# Designing a nanobody against a tRNA adenosine deaminase

The target is tRNA(adenine(34)) deaminase from Oceanospirillaceae, an enzyme that converts adenosine to inosine at the tRNA wobble position.

Target sequence: MDEYLSQGPASHCRDDIWARLCCQQALLALESGSYGVGAVIVDRSNELVCVAHNSVFSPGYQSGKHAEMEVLNILEQDFSHLKRHDLTLYVSLEPCLMCTGRILLSGIGQVRYLAKDKAGGFATHMHLLPPAWKNLASQLIVEHAKVDRFWSDLALTMVEEQSDQMRKKVVSAWQASVDERL

Starting nanobody (VHH): QVQLQESGGGLVQAGGSLRLSCAASGRTSRILLMGWFRQAPGKEREFVAAIYPVINQTYDADSVKGRFAISRDNAKNTVYLQMNSLKPEDTAVYYCAATQRTARPDNANKYDYWGQGTQVTVSS

Structure prediction before any mutation:
Amino acid sequence: MDEYLSQGPASHCRDDIWARLCCQQALLALESGSYGVGAVIVDRSNELVCVAHNSVFSPGYQSGKHAEMEVLNILEQDFSHLKRHDLTLYVSLEPCLMCTGRILLSGIGQVRYLAKDKAGGFATHMHLLPPAWKNLASQLIVEHAKVDRFWSDLALTMVEEQSDQMRKKVVSAWQASVDERL
Amino acid sequence: QVQLQESGGGLVQAGGSLRLSCAASGRTSRILLMGWFRQAPGKEREFVAAIYPVINQTYDADSVKGRFAISRDNAKNTVYLQMNSLKPEDTAVYYCAATQRTARPDNANKYDYWGQGTQVTVSS
């Protein structure tokens, strides 16, 4: 995993530095047995605010511990003095429905993703939102990050390589909860 | 399971320079932030400088800004503190610290791993 990060190209696209950090966080999630998704919040001065990664299995099964959710929790707990609209959220994978809703409520100004999620991504489908949510969405800029293809390919690989294993872990967690109640 | 080993401390005259090193070993791939703190006798531990090694983003305490510079060599898993224009009030034990968690660089309570410290003494 460290070898993949060291193999990344020298920074030459606008967002490459943040992509490298997102991918570091994603790899940490994989090492911990969770989905390989990382998130980074950056301020208007292009300085790091906070980082997080997916921890749905770190520990147990906690369905809401997506990278975007975790990093926004840290932001709101430890960085509440920052003006939300000035902040940019970088995430290795396009936010899902749950995380898109959380992002809209957070008041941050921009989301930049490294890889599109054809199966589960929602952040590029704002036109499907109910009217009140569309109003929130009008305050948010969502775009693909401007990065070397290496980072986008790495981000996607970290999600795809373990998708079957992760699905089995989710199903097992659901079964264990039912059995414990009996 | 990260071990930190400081080196480069010693005695130096005021106005002089020293370079401290902190070598990290063990599971270093998870290190997010590395920093330097110092503690003089009878005083509280004080933030000096920190770096996010992956992105090479650095932070300095106001008391050392312009005089000290933190840097890294990721191939060696090592960070450095270049200390220039040293003053007697810089006399302290300097500790290297590291964390895998998101933290404000100056929040010592968030650093999970600590070195044993190295003495820096600045004489008049």

The site on the target includes a helical face running from Ile17 to Ser32, a loop and strand from Asn46 to Val51, and a patch around Ile74 and Phe79. The nanobody's CDR1 loop pairs Arg27 and Arg30 with target Glu31. CDR2 covers a hydrophobic surface around target Leu21 and Leu48, while CDR3 meets the strand and the patch.

All structures and outcomes here come from computation, and none has been measured. Numbering is sequential along each chain and follows no antibody scheme. Mutations always refer to the nanobody, and each variant is compared with the baseline, the best design so far.

## 1. p.Thr102Ser and p.Asn107Arg

In CDR3, Thr102 rests against target Cys50 and Ile74 and hydrogen-bonds to the Val51 backbone. Asn107 has no lasting contact. The pair is predicted to improve binding and becomes the baseline.

Ser102 gives up Ile74 but retains the other two interactions, suggesting that threonine's methyl group is dispensable. Arg107 finds no steady partner, so the contacts leave the gain unexplained.

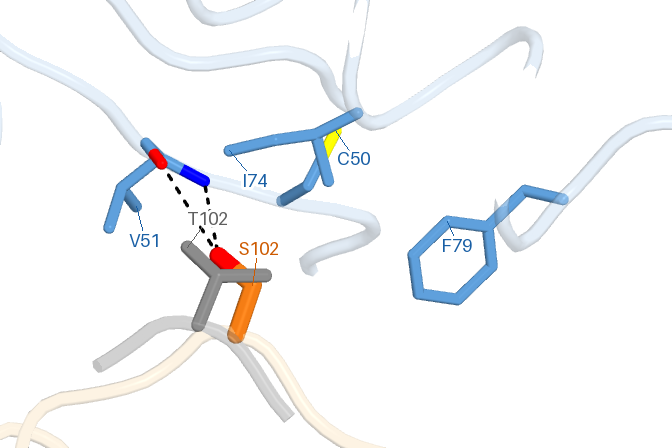
p.Thr102Ser, with the old side chain gray, the new one orange, and target Cys50, Val51, Ile74 and Phe79 blue. Only one of the repeated predictions is pictured each time, with dashes for its possible hydrogen bonds; the text follows the consensus of the predictions, so the two can differ.

## 2. p.Val54Leu and p.Gln57Met

In CDR2, Val54 lies against target Arg20, Leu21 and Gln24, and Gln57 hydrogen-bonds to the backbone of target Asn46. The variant comes out about level in the prediction, so the baseline stays.

Leu54 keeps valine's partners. Met57 trades the hydrogen bond for contact with target Trp18, which nanobody Ile55 loses, and nanobody Lys110 forms a salt bridge with target Asp78. These gains and losses may cancel.

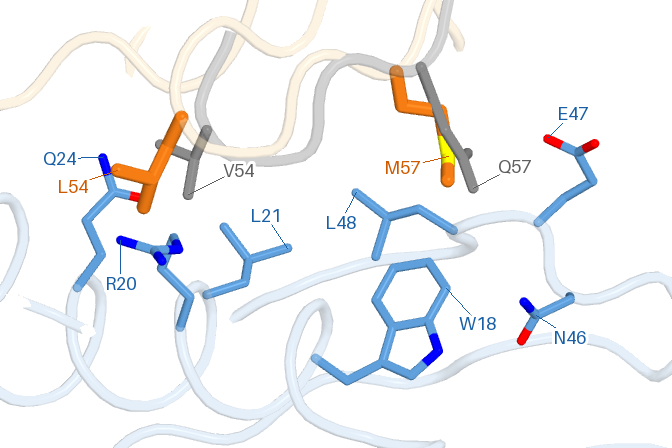
p.Val54Leu and p.Gln57Met with target Trp18, Arg20, Leu21, Gln24 and Asn46.

## 3. p.Val54Glu and p.Ser102Ile

Val54 sits on the target helix, while Ser102 holds the strand at Cys50 and Val51. These mutations are predicted to impair binding severely and are dropped.

Both new residues only graze their neighbors. Glutamate probably fits poorly beside hydrophobic target Leu21, and isoleucine lacks serine's hydrogen-bonding hydroxyl. Either could be responsible.

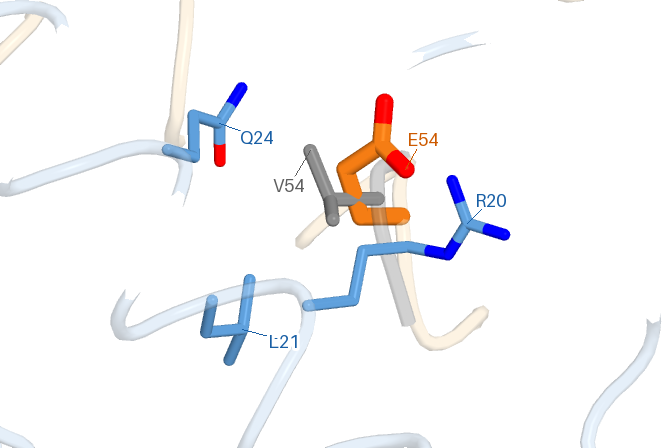
p.Val54Glu with target Arg20, Leu21 and Gln24.

## 4. p.Leu32Val and p.Tyr59Ile

Leu32 in CDR1 presses against target Val51, and Tyr59 in CDR2 brushes target Glu47. The variant comes out behind in the prediction and is set aside.

Val32 makes only faint contact with target Gln24, Gln25 and Val51, and Ile59 has no steady partner. Valine is likely too short to fill leucine's space, although the tyrosine may also matter.

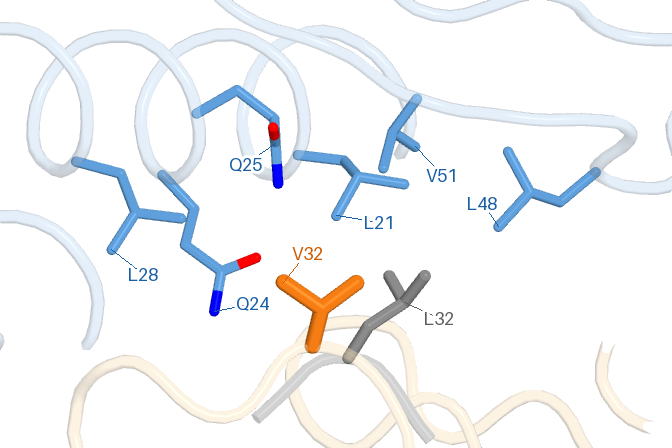
p.Leu32Val with target Gln24, Gln25, Leu28 and Val51.

## 5. p.Ser29Phe and p.Val54Leu

Ser29 in CDR1 lightly touches target Asp2, Gln24, Leu28 and Glu31, and Val54 rests on the helix. The pair is predicted to diminish binding sharply, leaving the baseline in place.

No reliable binding arrangement emerges. Since Leu54 appears tolerated in variant 2, suspicion falls on the bulky phenylalanine in a partly polar setting.

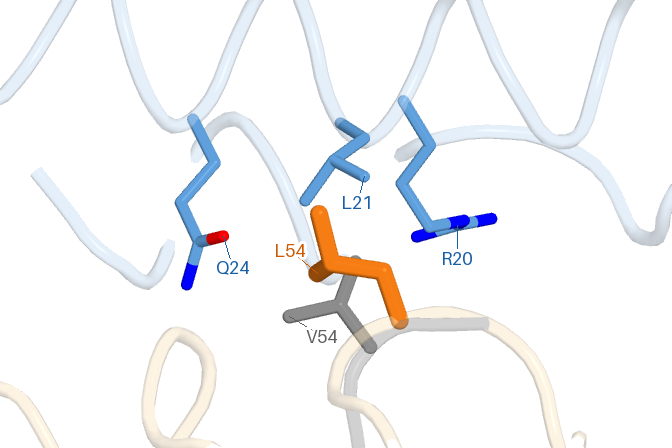
p.Val54Leu, overlaid on the earlier design's pose, with target Arg20, Leu21 and Gln24.

## 6. p.Ile31Phe and p.Ile55Leu

Ile31 in CDR1 grazes target Gln24. Ile55 in CDR2 nestles among target Ile17, Trp18, Leu21 and Leu48. This variant comes out far behind in the prediction and is discarded.

Both replacements keep the same partners. Nanobody Arg30 loses a hydrogen bond to target Ser32, while Lys110 gains the salt bridge to target Asp78. These modest changes do not explain so large a drop.

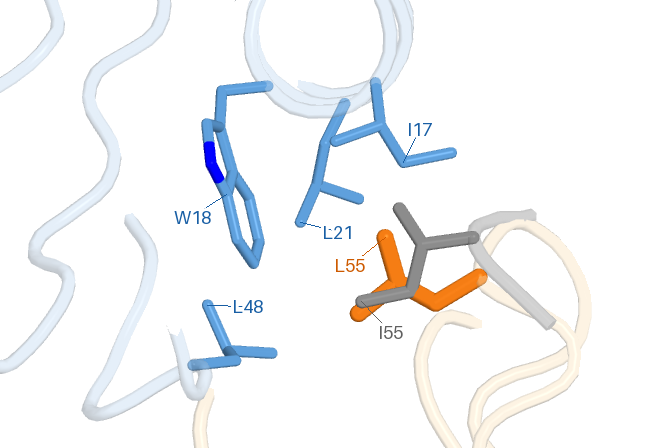
p.Ile55Leu with target Ile17, Trp18, Leu21 and Leu48.

## 7. p.Ser29Ile and p.Tyr52Met

Ser29 lies near target Asp2 and Glu31, and Tyr52 in CDR2 leans on target Leu48. The mutations are predicted to impair binding greatly, and neither is kept.

The nanobody cannot be placed with confidence. A hydrophobic residue may again be unwelcome at position 29, or flexible methionine may be a poor substitute for the aromatic ring.

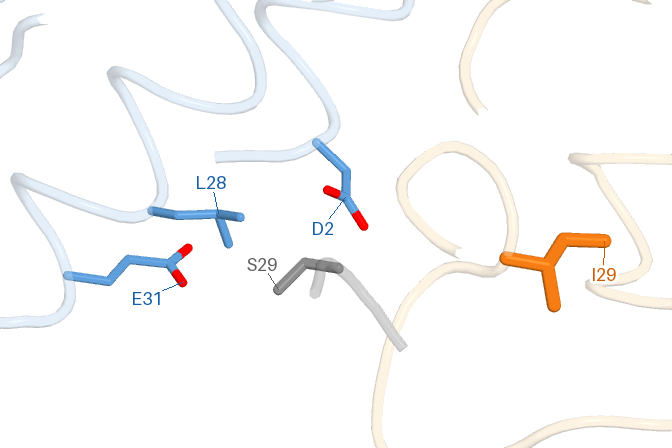
p.Ser29Ile, overlaid on the earlier design's pose, with target Asp2, Leu28 and Glu31.

## 8. p.Leu32Thr and p.Ser102Pro

Both original residues engage target Val51, Leu32 by packing and Ser102 by a hydrogen bond to its backbone. The variant falls far behind in the prediction, so the baseline holds.

The nanobody shifts on the target, with Thr32 only skimming the helix. Pro102 contacts target Val51, Ala52 and Ile74 but cannot donate a hydrogen bond. Losing both original holds on the strand probably outweighs the contacts gained.

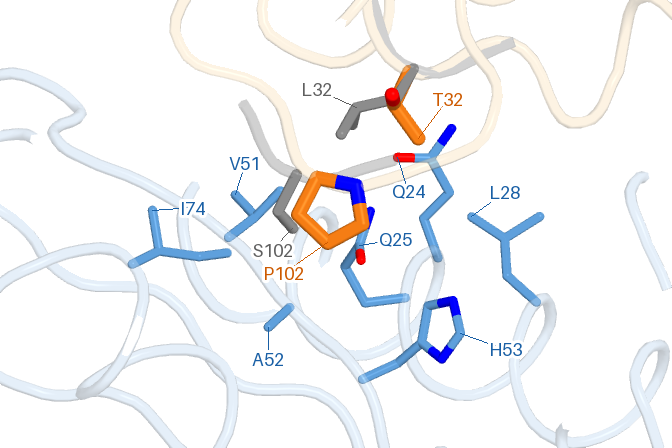
p.Ser102Pro and p.Leu32Thr, with the old binder overlaid on the new pose, near target Gln24, Leu28, Val51, Ala52 and Ile74.

## 9. p.Ile55Val and p.Arg101Lys

Ile55 touches four hydrophobic target residues, whereas Arg101 in CDR3 has no steady contact. Predicted binding is essentially unchanged, and the baseline is retained.

The smaller Val55 keeps target Ile17 and Leu21 but loses Trp18 and Leu48. New packing may compensate: nanobody Gln57 meets target Glu47 and Leu48, and Ser102 reaches target Ile74.

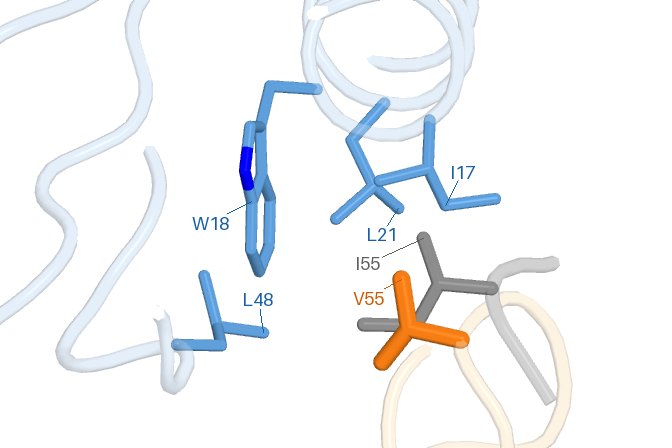
p.Ile55Val with target Ile17, Trp18, Leu21 and Leu48.

## 10. p.Leu32Asn and p.Val54Leu

Leu32 contacts target Val51, and Val54 contacts target Arg20, Leu21 and Gln24. The combination is predicted to diminish binding steeply and is rejected.

Leu54 preserves its helix contacts, but Asn32 scarcely reaches Val51, and nanobody Ser102 shifts its packing from target Cys50 to Val51. Replacing a hydrophobic contact with a polar amide is the likelier cause.

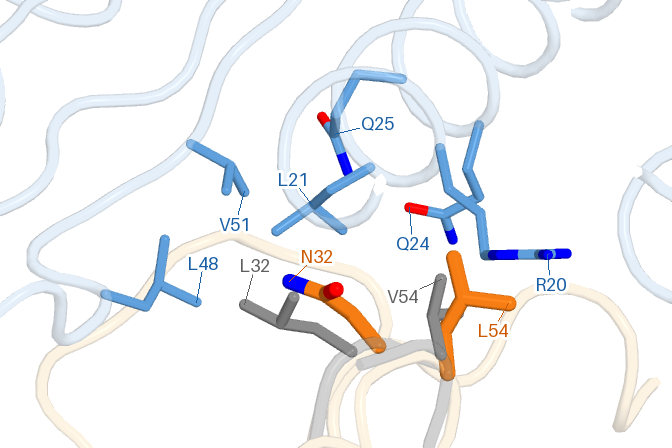
p.Val54Leu and p.Leu32Asn with target Arg20, Leu21, Gln24 and Val51.

## 11. p.Val54Leu and p.Ala103Ile

Val54 lies on the target helix, and Ala103 in CDR3 has no stable partner. The variant comes out ahead in the prediction, and both mutations join the baseline.

Leu54 keeps the same three neighbors, Ile103 brushes target Phe79, and nanobody Ser102 adds packing against target Val51. Extra hydrophobic surface may help, though neither mutation is tested alone. The hydrogen bond from nanobody Arg30 to target Ser32 disappears, so it seems dispensable.

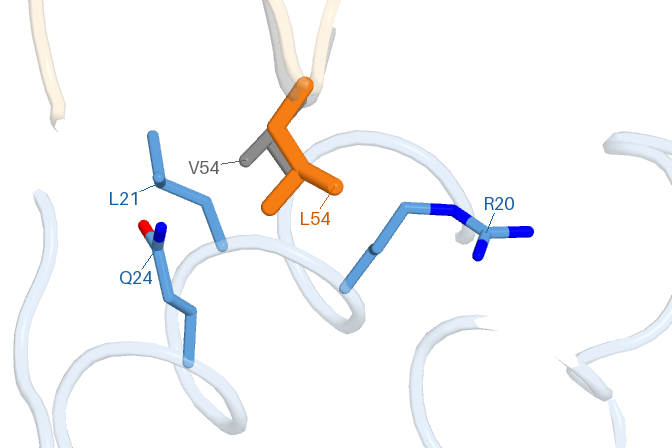
p.Val54Leu with target Arg20, Leu21 and Gln24.

## 12. p.Arg30Gln and p.Leu54Arg

Arg30 lies across target Leu28 and forms a salt bridge with Glu31. Leu54 covers target Arg20, Leu21 and Gln24. The pair is predicted to impair binding and is not adopted.

Neutral Gln30 retains Leu28 but loses the salt bridge. Arg54 keeps only Gln24, and nanobody Ile55 loses target Leu21. Both the missing charge pair and repulsion from target Arg20 could contribute.

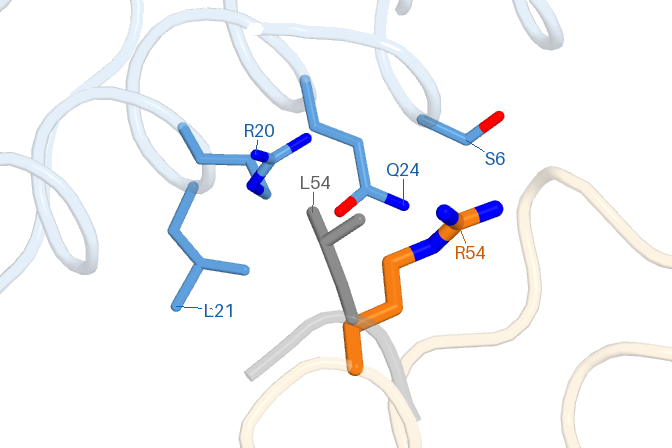
p.Leu54Arg with target Ser6, Arg20, Leu21 and Gln24.

## 13. p.Leu32Met and p.Leu54Tyr

Leu32 meets target Val51, and Leu54 meets the helix. The variant comes out far behind in the prediction, and both leucines stay.

There is no dependable model of the complex to inspect. Tyrosine may be too bulky against the helix, or methionine may lack the branched shape that fits beside Val51.

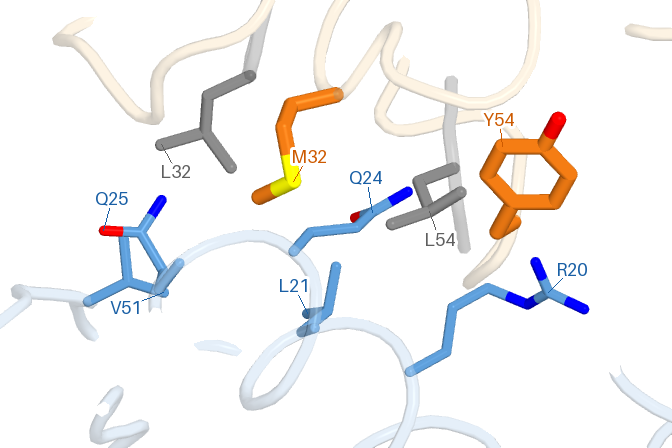
p.Leu54Tyr and p.Leu32Met with target Arg20, Leu21, Gln24, Gln25 and Val51.

## 14. p.Ser29Asp and p.Pro105Ile

In the current baseline, Ser29 touches and hydrogen-bonds to target Asp2. Pro105 in CDR3 has no steady contact. The mutations are predicted to boost binding and are carried forward.

Asp29 sits near target Glu31, a like charge, and Ile105 has no lasting partner. The contacts therefore do not account for the gain. Removing proline might let CDR3 settle differently, but that is conjecture.

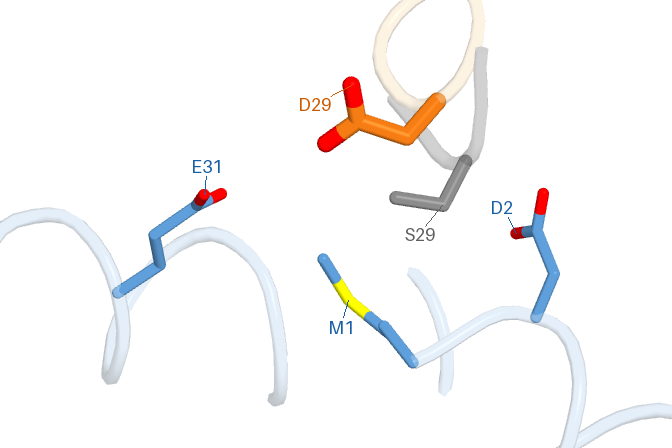
p.Ser29Asp with target Met1, Asp2 and Glu31.

## 15. p.Arg30Lys and p.Leu32Trp

Arg30 engages target Leu28 and Glu31, while Leu32 rests on target Val51. This pair is predicted to impair binding severely and is dropped.

No trustworthy pose results. Lysine preserves the positive charge, so crowding by the much larger tryptophan seems the more plausible cause.

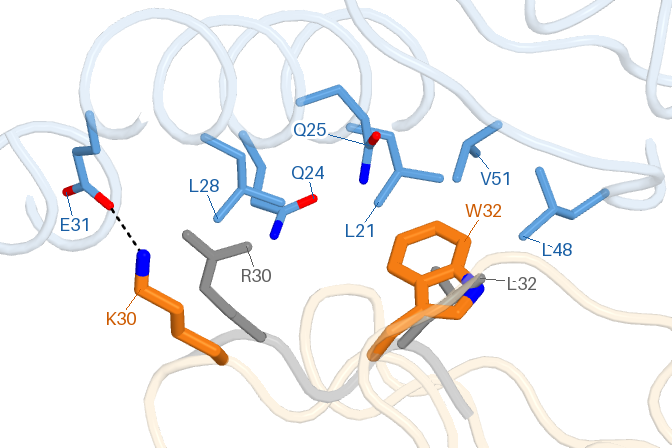
p.Leu32Trp and p.Arg30Lys with target Gln24, Leu28, Glu31 and Val51.

## 16. p.Ser102Ile and p.Ile103Val

Ser102 touches target Cys50 and bonds to the Val51 backbone, and Ile103 grazes target Phe79. The variant lands far behind in the prediction, leaving the baseline unchanged.

Its placement is uncertain. As in variant 3, a large loss accompanies Ile102, which suggests that a bulky side chain without a hydroxyl fits poorly against the strand.

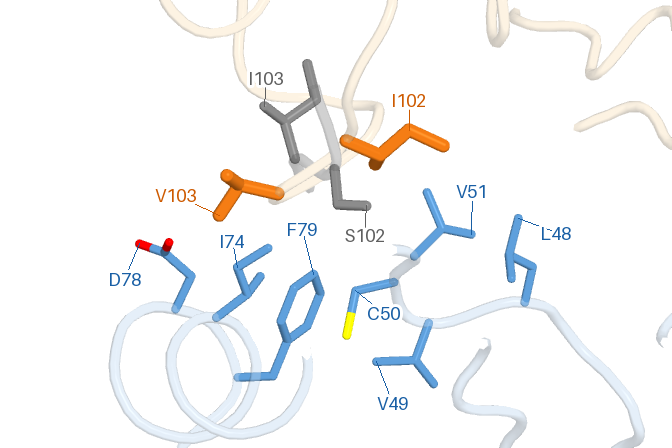
p.Ser102Ile and p.Ile103Val with target Cys50, Val51, Ile74 and Phe79.

## 17. p.Asp29Ile and p.Ile55Val

Asp29 lies close to target Glu31, and Ile55 sits among target Ile17, Trp18, Leu21 and Leu48. The mutations are predicted to diminish binding greatly and are not kept.

The prediction offers no convincing complex. Val55 appears tolerated in variant 9, so the hydrophobic residue at position 29 is the stronger suspect.

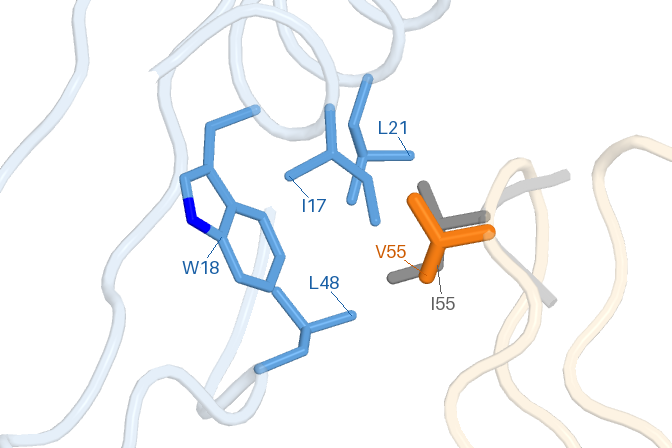
p.Ile55Val, overlaid on the earlier design's pose, with target Ile17, Trp18, Leu21 and Leu48.

## The resulting design

The best design is variant 14, which carries p.Ser29Asp, p.Val54Leu, p.Thr102Ser, p.Ala103Ile, p.Pro105Ile and p.Asn107Arg. It comes out far ahead of the starting nanobody in the prediction, with a confidently modelled interface.

Final sequence: QVQLQESGGGLVQAGGSLRLSCAASGRTDRILLMGWFRQAPGKEREFVAAIYPLINQTYDADSVKGRFAISRDNAKNTVYLQMNSLKPEDTAVYYCAATQRSIRIDRANKYDYWGQGTQVTVSS

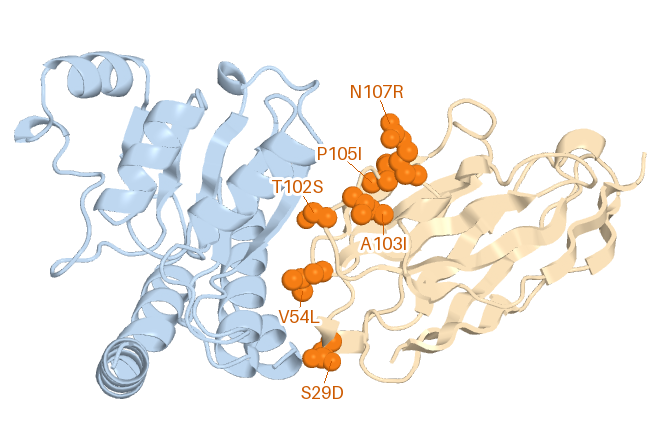
The whole final complex, with the target pale blue, the binder pale orange, and side chains that differ from the start as orange spheres.

## What this target wants from a binder

In CDR1, the predictions favor arginines at 27 and 30 facing target Glu31, and leucine at 32 against target Val51. In CDR2, they favor medium-sized aliphatic residues, Leu54 and Ile55, on the helix, with Tyr52 and Gln57 along the target loop around Leu48. In CDR3, they favor a small hydroxyl-bearing residue at 102 beside the strand, with Arg104 resting on target Phe79 and His81.

The predictions argue against replacing Leu32, and against large hydrophobic residues at 29, charged or aromatic residues at 54, and isoleucine or proline at 102. Because every variant pairs two mutations, these preferences are inferences, strongest where a pattern recurs, as it does at positions 29, 32 and 102.